Designing an antibody against a bacterial cupin

The surface our antibody covers is a patchwork of strands and loops on a bacterial cupin domain-containing protein. It offers exposed aromatic side chains, a loop with a proline, several histidines, and charges of both signs.

Here is the target: MGSLHRFTGEKGDFEWEDVEAEAYDSPGVRAVSVRWLIGPQEGAGHFAMRYFEIEPGGETPLDSHEHDHGVMVLRGKGRVLVGDDSVDVSFGDMIYVSPREEHRFKCLGQEPFGFLCVIPSKRDTHE

And here are the heavy and light variable domains we start from: VH: EVQLVESGGGLVQPGGSLRLSCAASGFKYRYSAFHWVRQAPGKGLEWVAATDLFGTDTTYADSVKGRFTISADTSKNTAYLQMNSLRAEDTAVYYCARGGIDFDSPLDYWGQGTLVTVSS VL: DIQMTQSPSSLSASVGDRVTITCRASQSILSNLAWYQQKPGKAPKLLIYSATSLQSGVPSRFSGSRSGTDFTLTISSLQPEDFATYYCQQYYSGYTFGQGTKVEIK

Predicted starting complex, target first:
Amino acid sequence: MGSLHRFTGEKGDFEWEDVEAEAYDSPGVRAVSVRWLIGPQEGAGHFAMRYFEIEPGGETPLDSHEHDHGVMVLRGKGRVLVGDDSVDVSFGDMIYVSPREEHRFKCLGQEPFGFLCVIPSKRDTHE
Amino acid sequence: EVQLVESGGGLVQPGGSLRLSCAASGFKYRYSAFHWVRQAPGKGLEWVAATDLFGTDTTYADSVKGRFTISADTSKNTAYLQMNSLRAEDTAVYYCARGGIDFDSPLDYWGQGTLVTVSS
Amino acid sequence: DIQMTQSPSSLSASVGDRVTITCRASQSILSNLAWYQQKPGKAPKLLIYSATSLQSGVPSRFSGSRSGTDFTLTISSLQPEDFATYYCQQYYSGYTFGQGTKVEIK
């Protein structure tokens, strides 16, 4: 019914049992990996939780989506553009990206910028 | 290297069916979507359909709804476009393209296209 | 549906010319706009994404700009390999292409 992914990593090396790091390969993305901690594979129908890491010099493109994002910083430091605001963030900071709000995430410094991202699942009916 | 290779085009009579394939390599589909974009001879580009890797999020242009079905097979890294009830206006080169899983990203890789001709 | 009105439909230019192509969205699409280049007999190639961002491997003579719902692709100094058809495309809600702009040798 439910699922458990035990944390099997260490400080500075985030790993979960049965969750693989995958290159986040999308237009404009540079040096980003993702782990889908909770999503379709676990049978989640309403939301997904993903752990992203952006390597030094890496970034996401300027994006906008119909869905919102809840973000919690777990590692490193980053510069986050949300709407017109650009702020530097670090461990423990919480960022809410509202629907259609333009956003961009950049790694600062020499440590990977790691954050948990929660999004709604897509549940739209398709023909 | 990211590659998309279409196949399955050909000559078909009105009312007929064809199935197009798009074989992909060099990227993981979990964070990508397959798109079909067509171009009638001498005309511009027209988006047709998209699917994610899991087939749980599919979308179609109004001009093809009810006649075309897009799908994907993760074990083969291949997307398909089943085209039924074909009409003359469906004559086009059909391109496969890669976009982001949320269907709100640009199309950064394109196949070479496969020609579909619908003629009596 | 979001309509993308592209102009001009065609233009003639010489090597070295500055070329501009415009695209207008029928409603706000934020920066969710791409530009593609297509040469005869070939697939489209992504040039610009997010309205102003240059795709990797694309020459710096290409640039994009946005003012509200008006978008512009600029080629600062036209080269022989730039004679092609150019398309804008919104990806804010669904996918809609402009009708294309053919850039021809004068």

Numbering runs sequentially along each chain. Residues labelled heavy or light belong to the antibody, and all others to the target. Every structure and every effect on binding comes from computation, with no experiment behind it.

At the outset, heavy R30 forms a salt bridge with E22, and heavy Y31 lies against Y24, V34 and W36. The third heavy loop reaches D25, P27, H65 and H67, while the light chain meets G28, R100 and E102. Each round alters the template, our best design so far.

We begin with F to W at heavy position 54 and I to V at light position 29. The pair is predicted to strengthen binding and becomes the template. Neither position holds a steady contact with the target, before or after. Heavy K28 does gain contact with D25, including a backbone hydrogen bond, so the effect may be indirect, but we cannot assign it to either substitution.

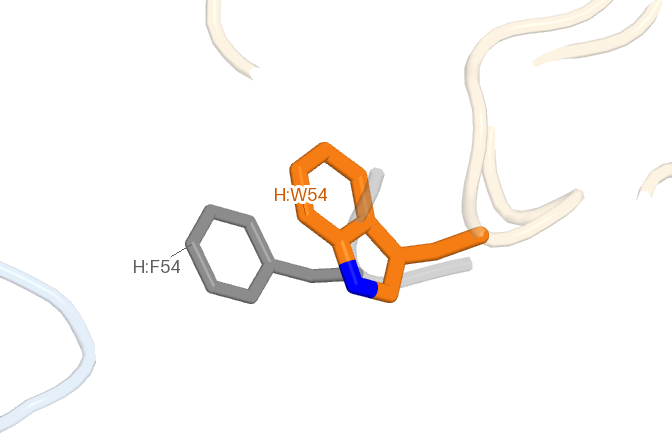
F to W at heavy position 54, with the old side chain gray and the new one orange; target residues, blue in these close-ups, are too distant to appear here. These views use one predicted model apiece and draw its polar contacts as dashes; the text goes by what most predictions agree on, which may be fewer bonds.

Round two changes the heavy chain: R to K at position 30, D to I at 102 and D to T at 108. The variant underperforms badly in silico. In the template, heavy R30 pairs with E22, heavy D102 pairs with K122, and heavy D108 rests against P27. Isoleucine cannot form a salt bridge, and lysine offers fewer hydrogen bonds than arginine. The variant cannot be placed reliably on the target, however, so the cause stays uncertain.

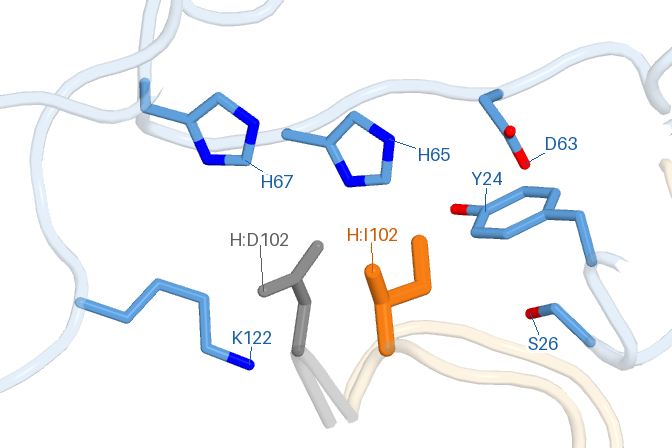
D to I at heavy position 102, overlaid on the earlier pose near H65, H67 and K122.

Next come K to S at heavy position 28 and G to V at heavy position 100. Together they are expected to reduce affinity sharply. Heavy K28 lay against D25, whereas serine only grazes E22 and A23. Valine presses on Y24 and S26, the antibody moves, and heavy R98 loses its salt bridge with D25. The branched side chain may crowd this loop, though the shortened lysine could matter too.

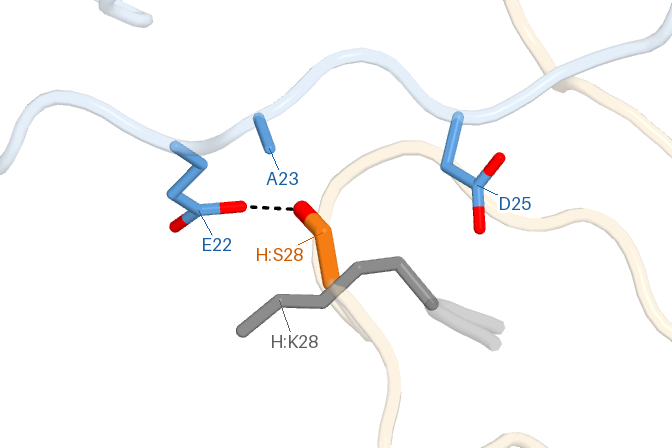
K to S at heavy position 28, beside E22, A23 and D25.

In round four we try G to K at heavy position 26 and D to Y at heavy position 102. Predicted binding is essentially unchanged, and the template stays. Position 26 makes no lasting contact either way. The tyrosine gives up the salt bridge with K122 and leans on H67 instead. That bridge therefore looks dispensable, and its loss alone is unlikely to explain round two.

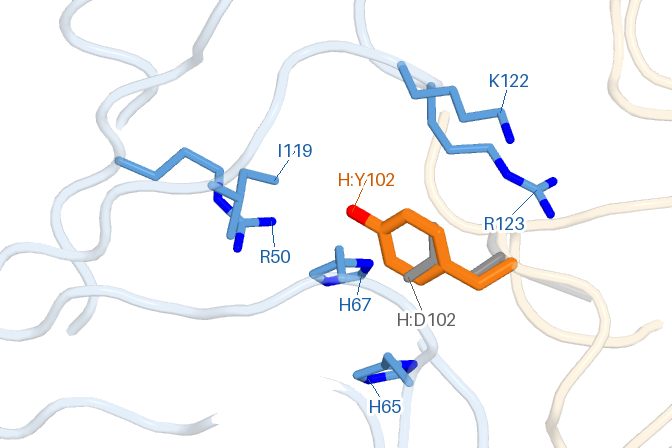
D to Y at heavy position 102, among H65, H67, K122 and R123.

Round five pairs Y to P at heavy position 31 with Y to S at light position 92. This is predicted to diminish binding greatly, and no dependable complex emerges. Heavy Y31 had covered Y24, V34 and W36 while hydrogen bonding to E22 and W36, and light Y92 had lain against R100. Both rings disappear, and proline also constrains the backbone, so either change could be responsible.

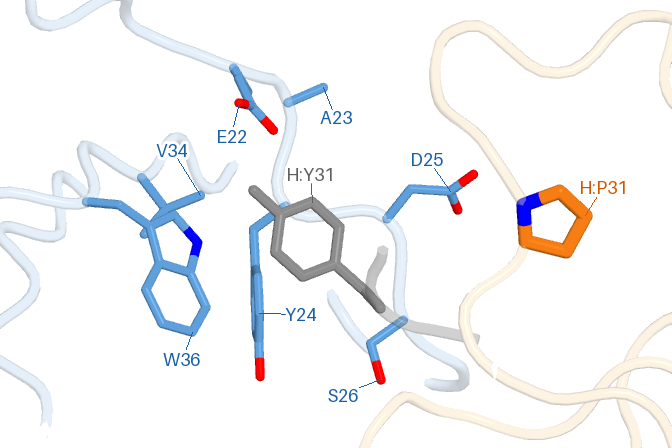
Y to P at heavy position 31, overlaid on the earlier pose near E22, Y24, V34 and W36.

Now we take Y to L at heavy position 31, S to Y at heavy position 32 and S to G at light position 53. This combination outperforms the template in silico, and all three substitutions carry forward. Leucine gives up the tyrosine's hydrogen bonds but still covers Y24, V34 and W36, suggesting that nonpolar contact suffices there. Where serine only brushed D25, heavy Y32 lies against Y24 and hydrogen bonds to the D25 backbone. Light position 53 stays out of contact. The antibody also resettles, bringing heavy W54 onto W36 and P40. Better coverage of the aromatic patch is a plausible explanation, although no substitution is tested alone.

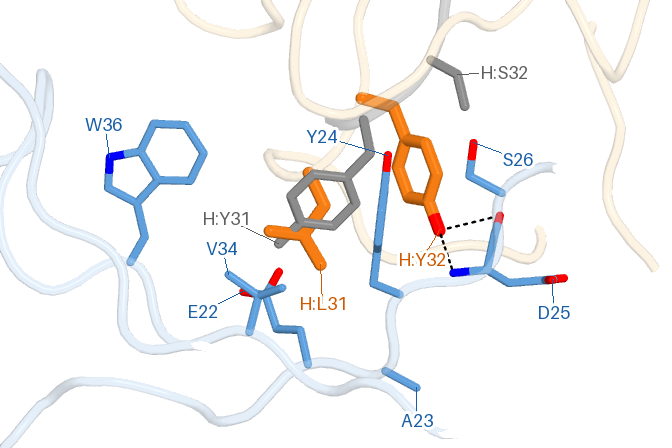
Y to L at heavy position 31 and S to Y at heavy position 32, with Y24, D25, V34 and W36.

Round seven brings Y to N at heavy position 29 and I to W at heavy position 101. The result is predicted to weaken binding substantially. Heavy I101 had nestled against Y24, V34 and W36, with a backbone hydrogen bond to Y24. Tryptophan touches W36 and I119 instead, and heavy Y32 loses its hold on Y24 and D25. The asparagine adds hydrogen bonds to A23 and D25, but these apparently cannot make up for a disturbed hydrophobic cluster.

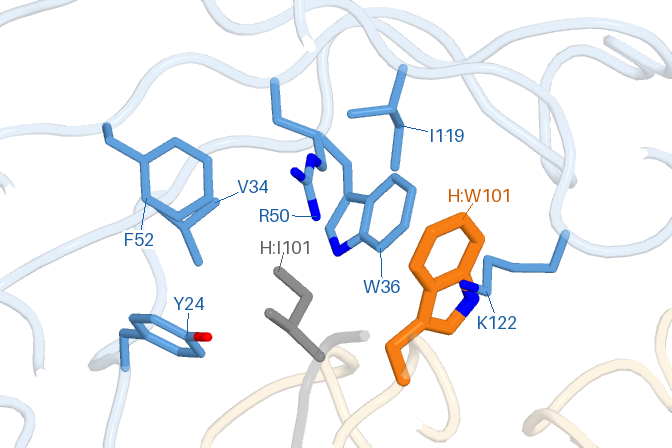
I to W at heavy position 101, with Y24, V34, W36 and I119.

For round eight, we have W to F at heavy position 54 and D to N at heavy position 104. Expected affinity holds about level, so we keep the template. Phenylalanine covers W36 and P40 much as tryptophan does. Asparagine loses a salt bridge with K122, but keeps the contacts with H65 and the E66 backbone and adds a hydrogen bond to E66. Both sites seem to tolerate a close relative.

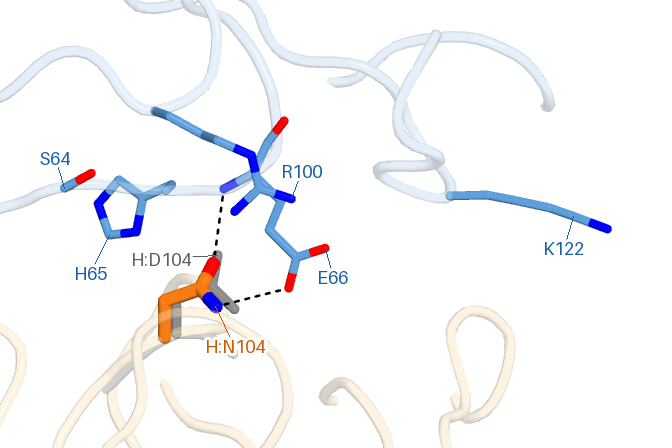
D to N at heavy position 104, near H65, E66 and K122.

Round nine replaces heavy glycines, G to L at position 55 and G to N at position 100. The variant performs about as well as the template in silico and is not adopted. Leucine newly reaches W36 and P40, and asparagine hydrogen bonds to Y24. Meanwhile, heavy I101 loses contact with Y24 and V34, so gains and losses may cancel. Position 100 can evidently accept a side chain in some settings.

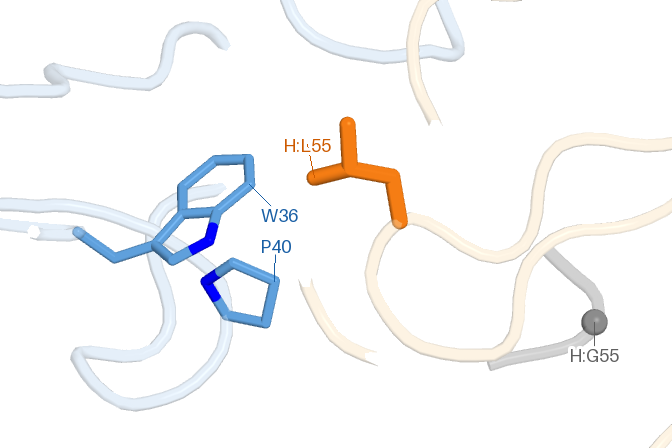
G to L at heavy position 55, beside W36 and P40, with the old binder overlaid on the new pose.

We then try G to H at heavy position 100 and Q to M at light position 55. These are expected to reduce affinity markedly. Methionine touches P27 just as glutamine did. Histidine hydrogen bonds to Y24, but heavy Y32 comes away from Y24 and heavy W54 from W36. The added ring may be displacing its neighbors from the aromatic patch.

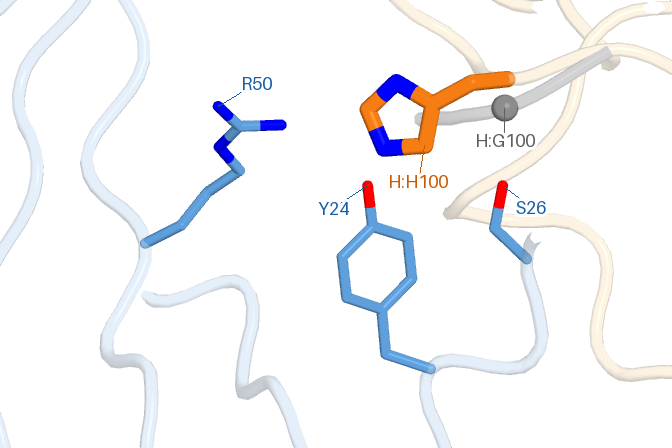
G to H at heavy position 100, with Y24, S26 and R50.

Round eleven alters the third heavy loop: R to S at position 98, F to S at 103 and D to Y at 108. The set is predicted to weaken binding severely. Serine at 98 loses the hydrogen bond to the D25 backbone. Serine at 103 trades contact with K122 for a backbone hydrogen bond to H65, while the tyrosine still meets P27. Heavy L31 also leaves E22, Y24 and V34, which suggests that the disruption spreads beyond the altered loop.

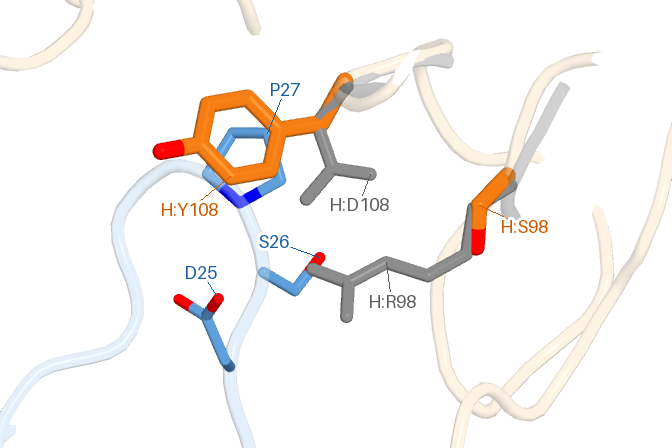
R to S at heavy position 98 and D to Y at heavy position 108, near D25, S26 and P27.

In round twelve, the substitutions are I to K at heavy position 101 and Y to W at light position 49. This design underperforms in silico. The tryptophan preserves the contacts with P27 and G28. Lysine, though, retains only W36, losing Y24 and V34. As in round seven, replacing isoleucine accompanies the loss of those partners, which points to a preference for a compact, nonpolar side chain.

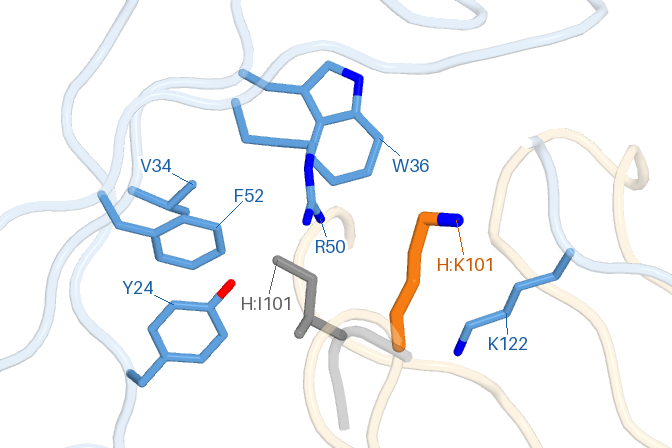
I to K at heavy position 101, with Y24, V34, W36 and R50.

Round thirteen introduces A to I at heavy position 33 and L to F at heavy position 107. The pair is predicted to boost binding and becomes the template. Isoleucine only just reaches R123, and position 107 remains out of steady contact. Elsewhere, heavy I101 gains F52, and heavy F103 gains R123 and a backbone hydrogen bond to H65, although heavy D104 loses its bridge with K122. The larger side chains may help position the third heavy loop from within the antibody.

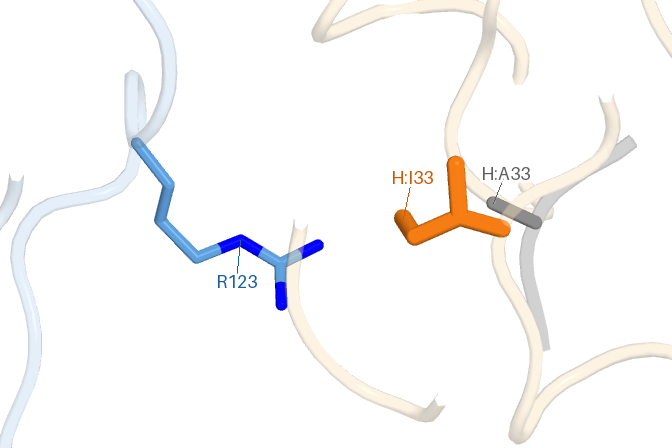
A to I at heavy position 33, next to R123.

Then we try G to E at heavy position 100 and F to L at heavy position 103. They are predicted to diminish binding considerably, so the template stands. Glutamate hydrogen bonds to Y24 and S26, yet heavy Y32 and heavy W54 again lose their aromatic partners. Leucine gives up the contacts with R123 and D124 and scarcely reaches H65. Crowding at one site and lost coverage at the other could both contribute.

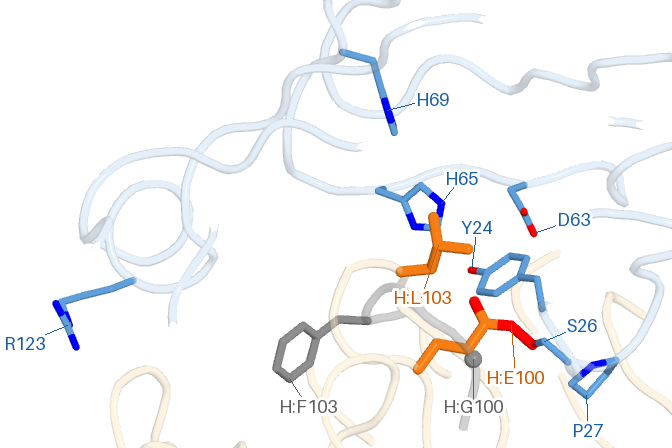
G to E at heavy position 100 and F to L at heavy position 103, with Y24, S26, H65 and R123.

The best design is thus the one from round thirteen, which far outperforms the start in silico and has a confidently modelled interface. It carries heavy L31, Y32, I33, W54 and F107, with light V29 and G53.

Its sequence is: VH: EVQLVESGGGLVQPGGSLRLSCAASGFKYRLYIFHWVRQAPGKGLEWVAATDLWGTDTTYADSVKGRFTISADTSKNTAYLQMNSLRAEDTAVYYCARGGIDFDSPFDYWGQGTLVTVSS VL: DIQMTQSPSSLSASVGDRVTITCRASQSVLSNLAWYQQKPGKAPKLLIYSATGLQSGVPSRFSGSRSGTDFTLTISSLQPEDFATYYCQQYYSGYTFGQGTKVEIK

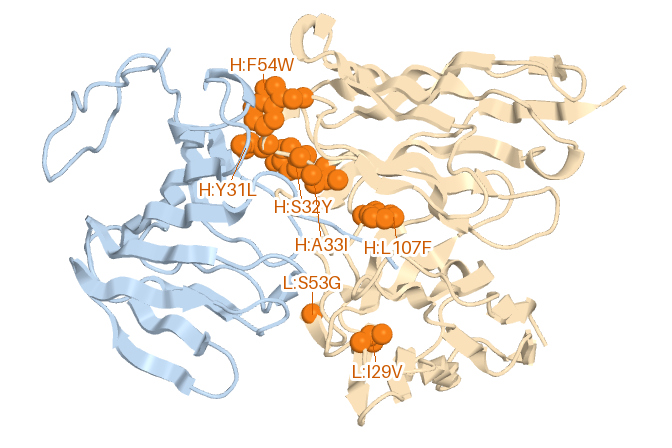
The final complex, with the target pale blue, the binder pale orange and the side chains that differ from the start as orange spheres.

So what does this target want? The predictions favor nonpolar coverage of Y24, V34, W36 and F52, shared among leucine at heavy 31, tyrosine at heavy 32, isoleucine at heavy 101 and an aromatic ring at heavy 54. Around that core, the favored design has heavy R30 pairing with E20 and E22, heavy R98 holding the D25 backbone, and heavy F103 against R123 and D124. Light Y49 covers P27 and G28, and light Y92 meets R100. The charges at heavy 102 and 104 appear negotiable.

The predictions argue against proline at heavy 31, a bulky or charged residue at heavy 101, and smaller side chains at heavy 103. At heavy 100, glycine is the safest choice, with asparagine the only replacement tolerated. Because substitutions always come in groups, these preferences remain inferences, but the recurring pattern is that new hydrogen bonds bring no predicted gain when they come at the cost of the hydrophobic core.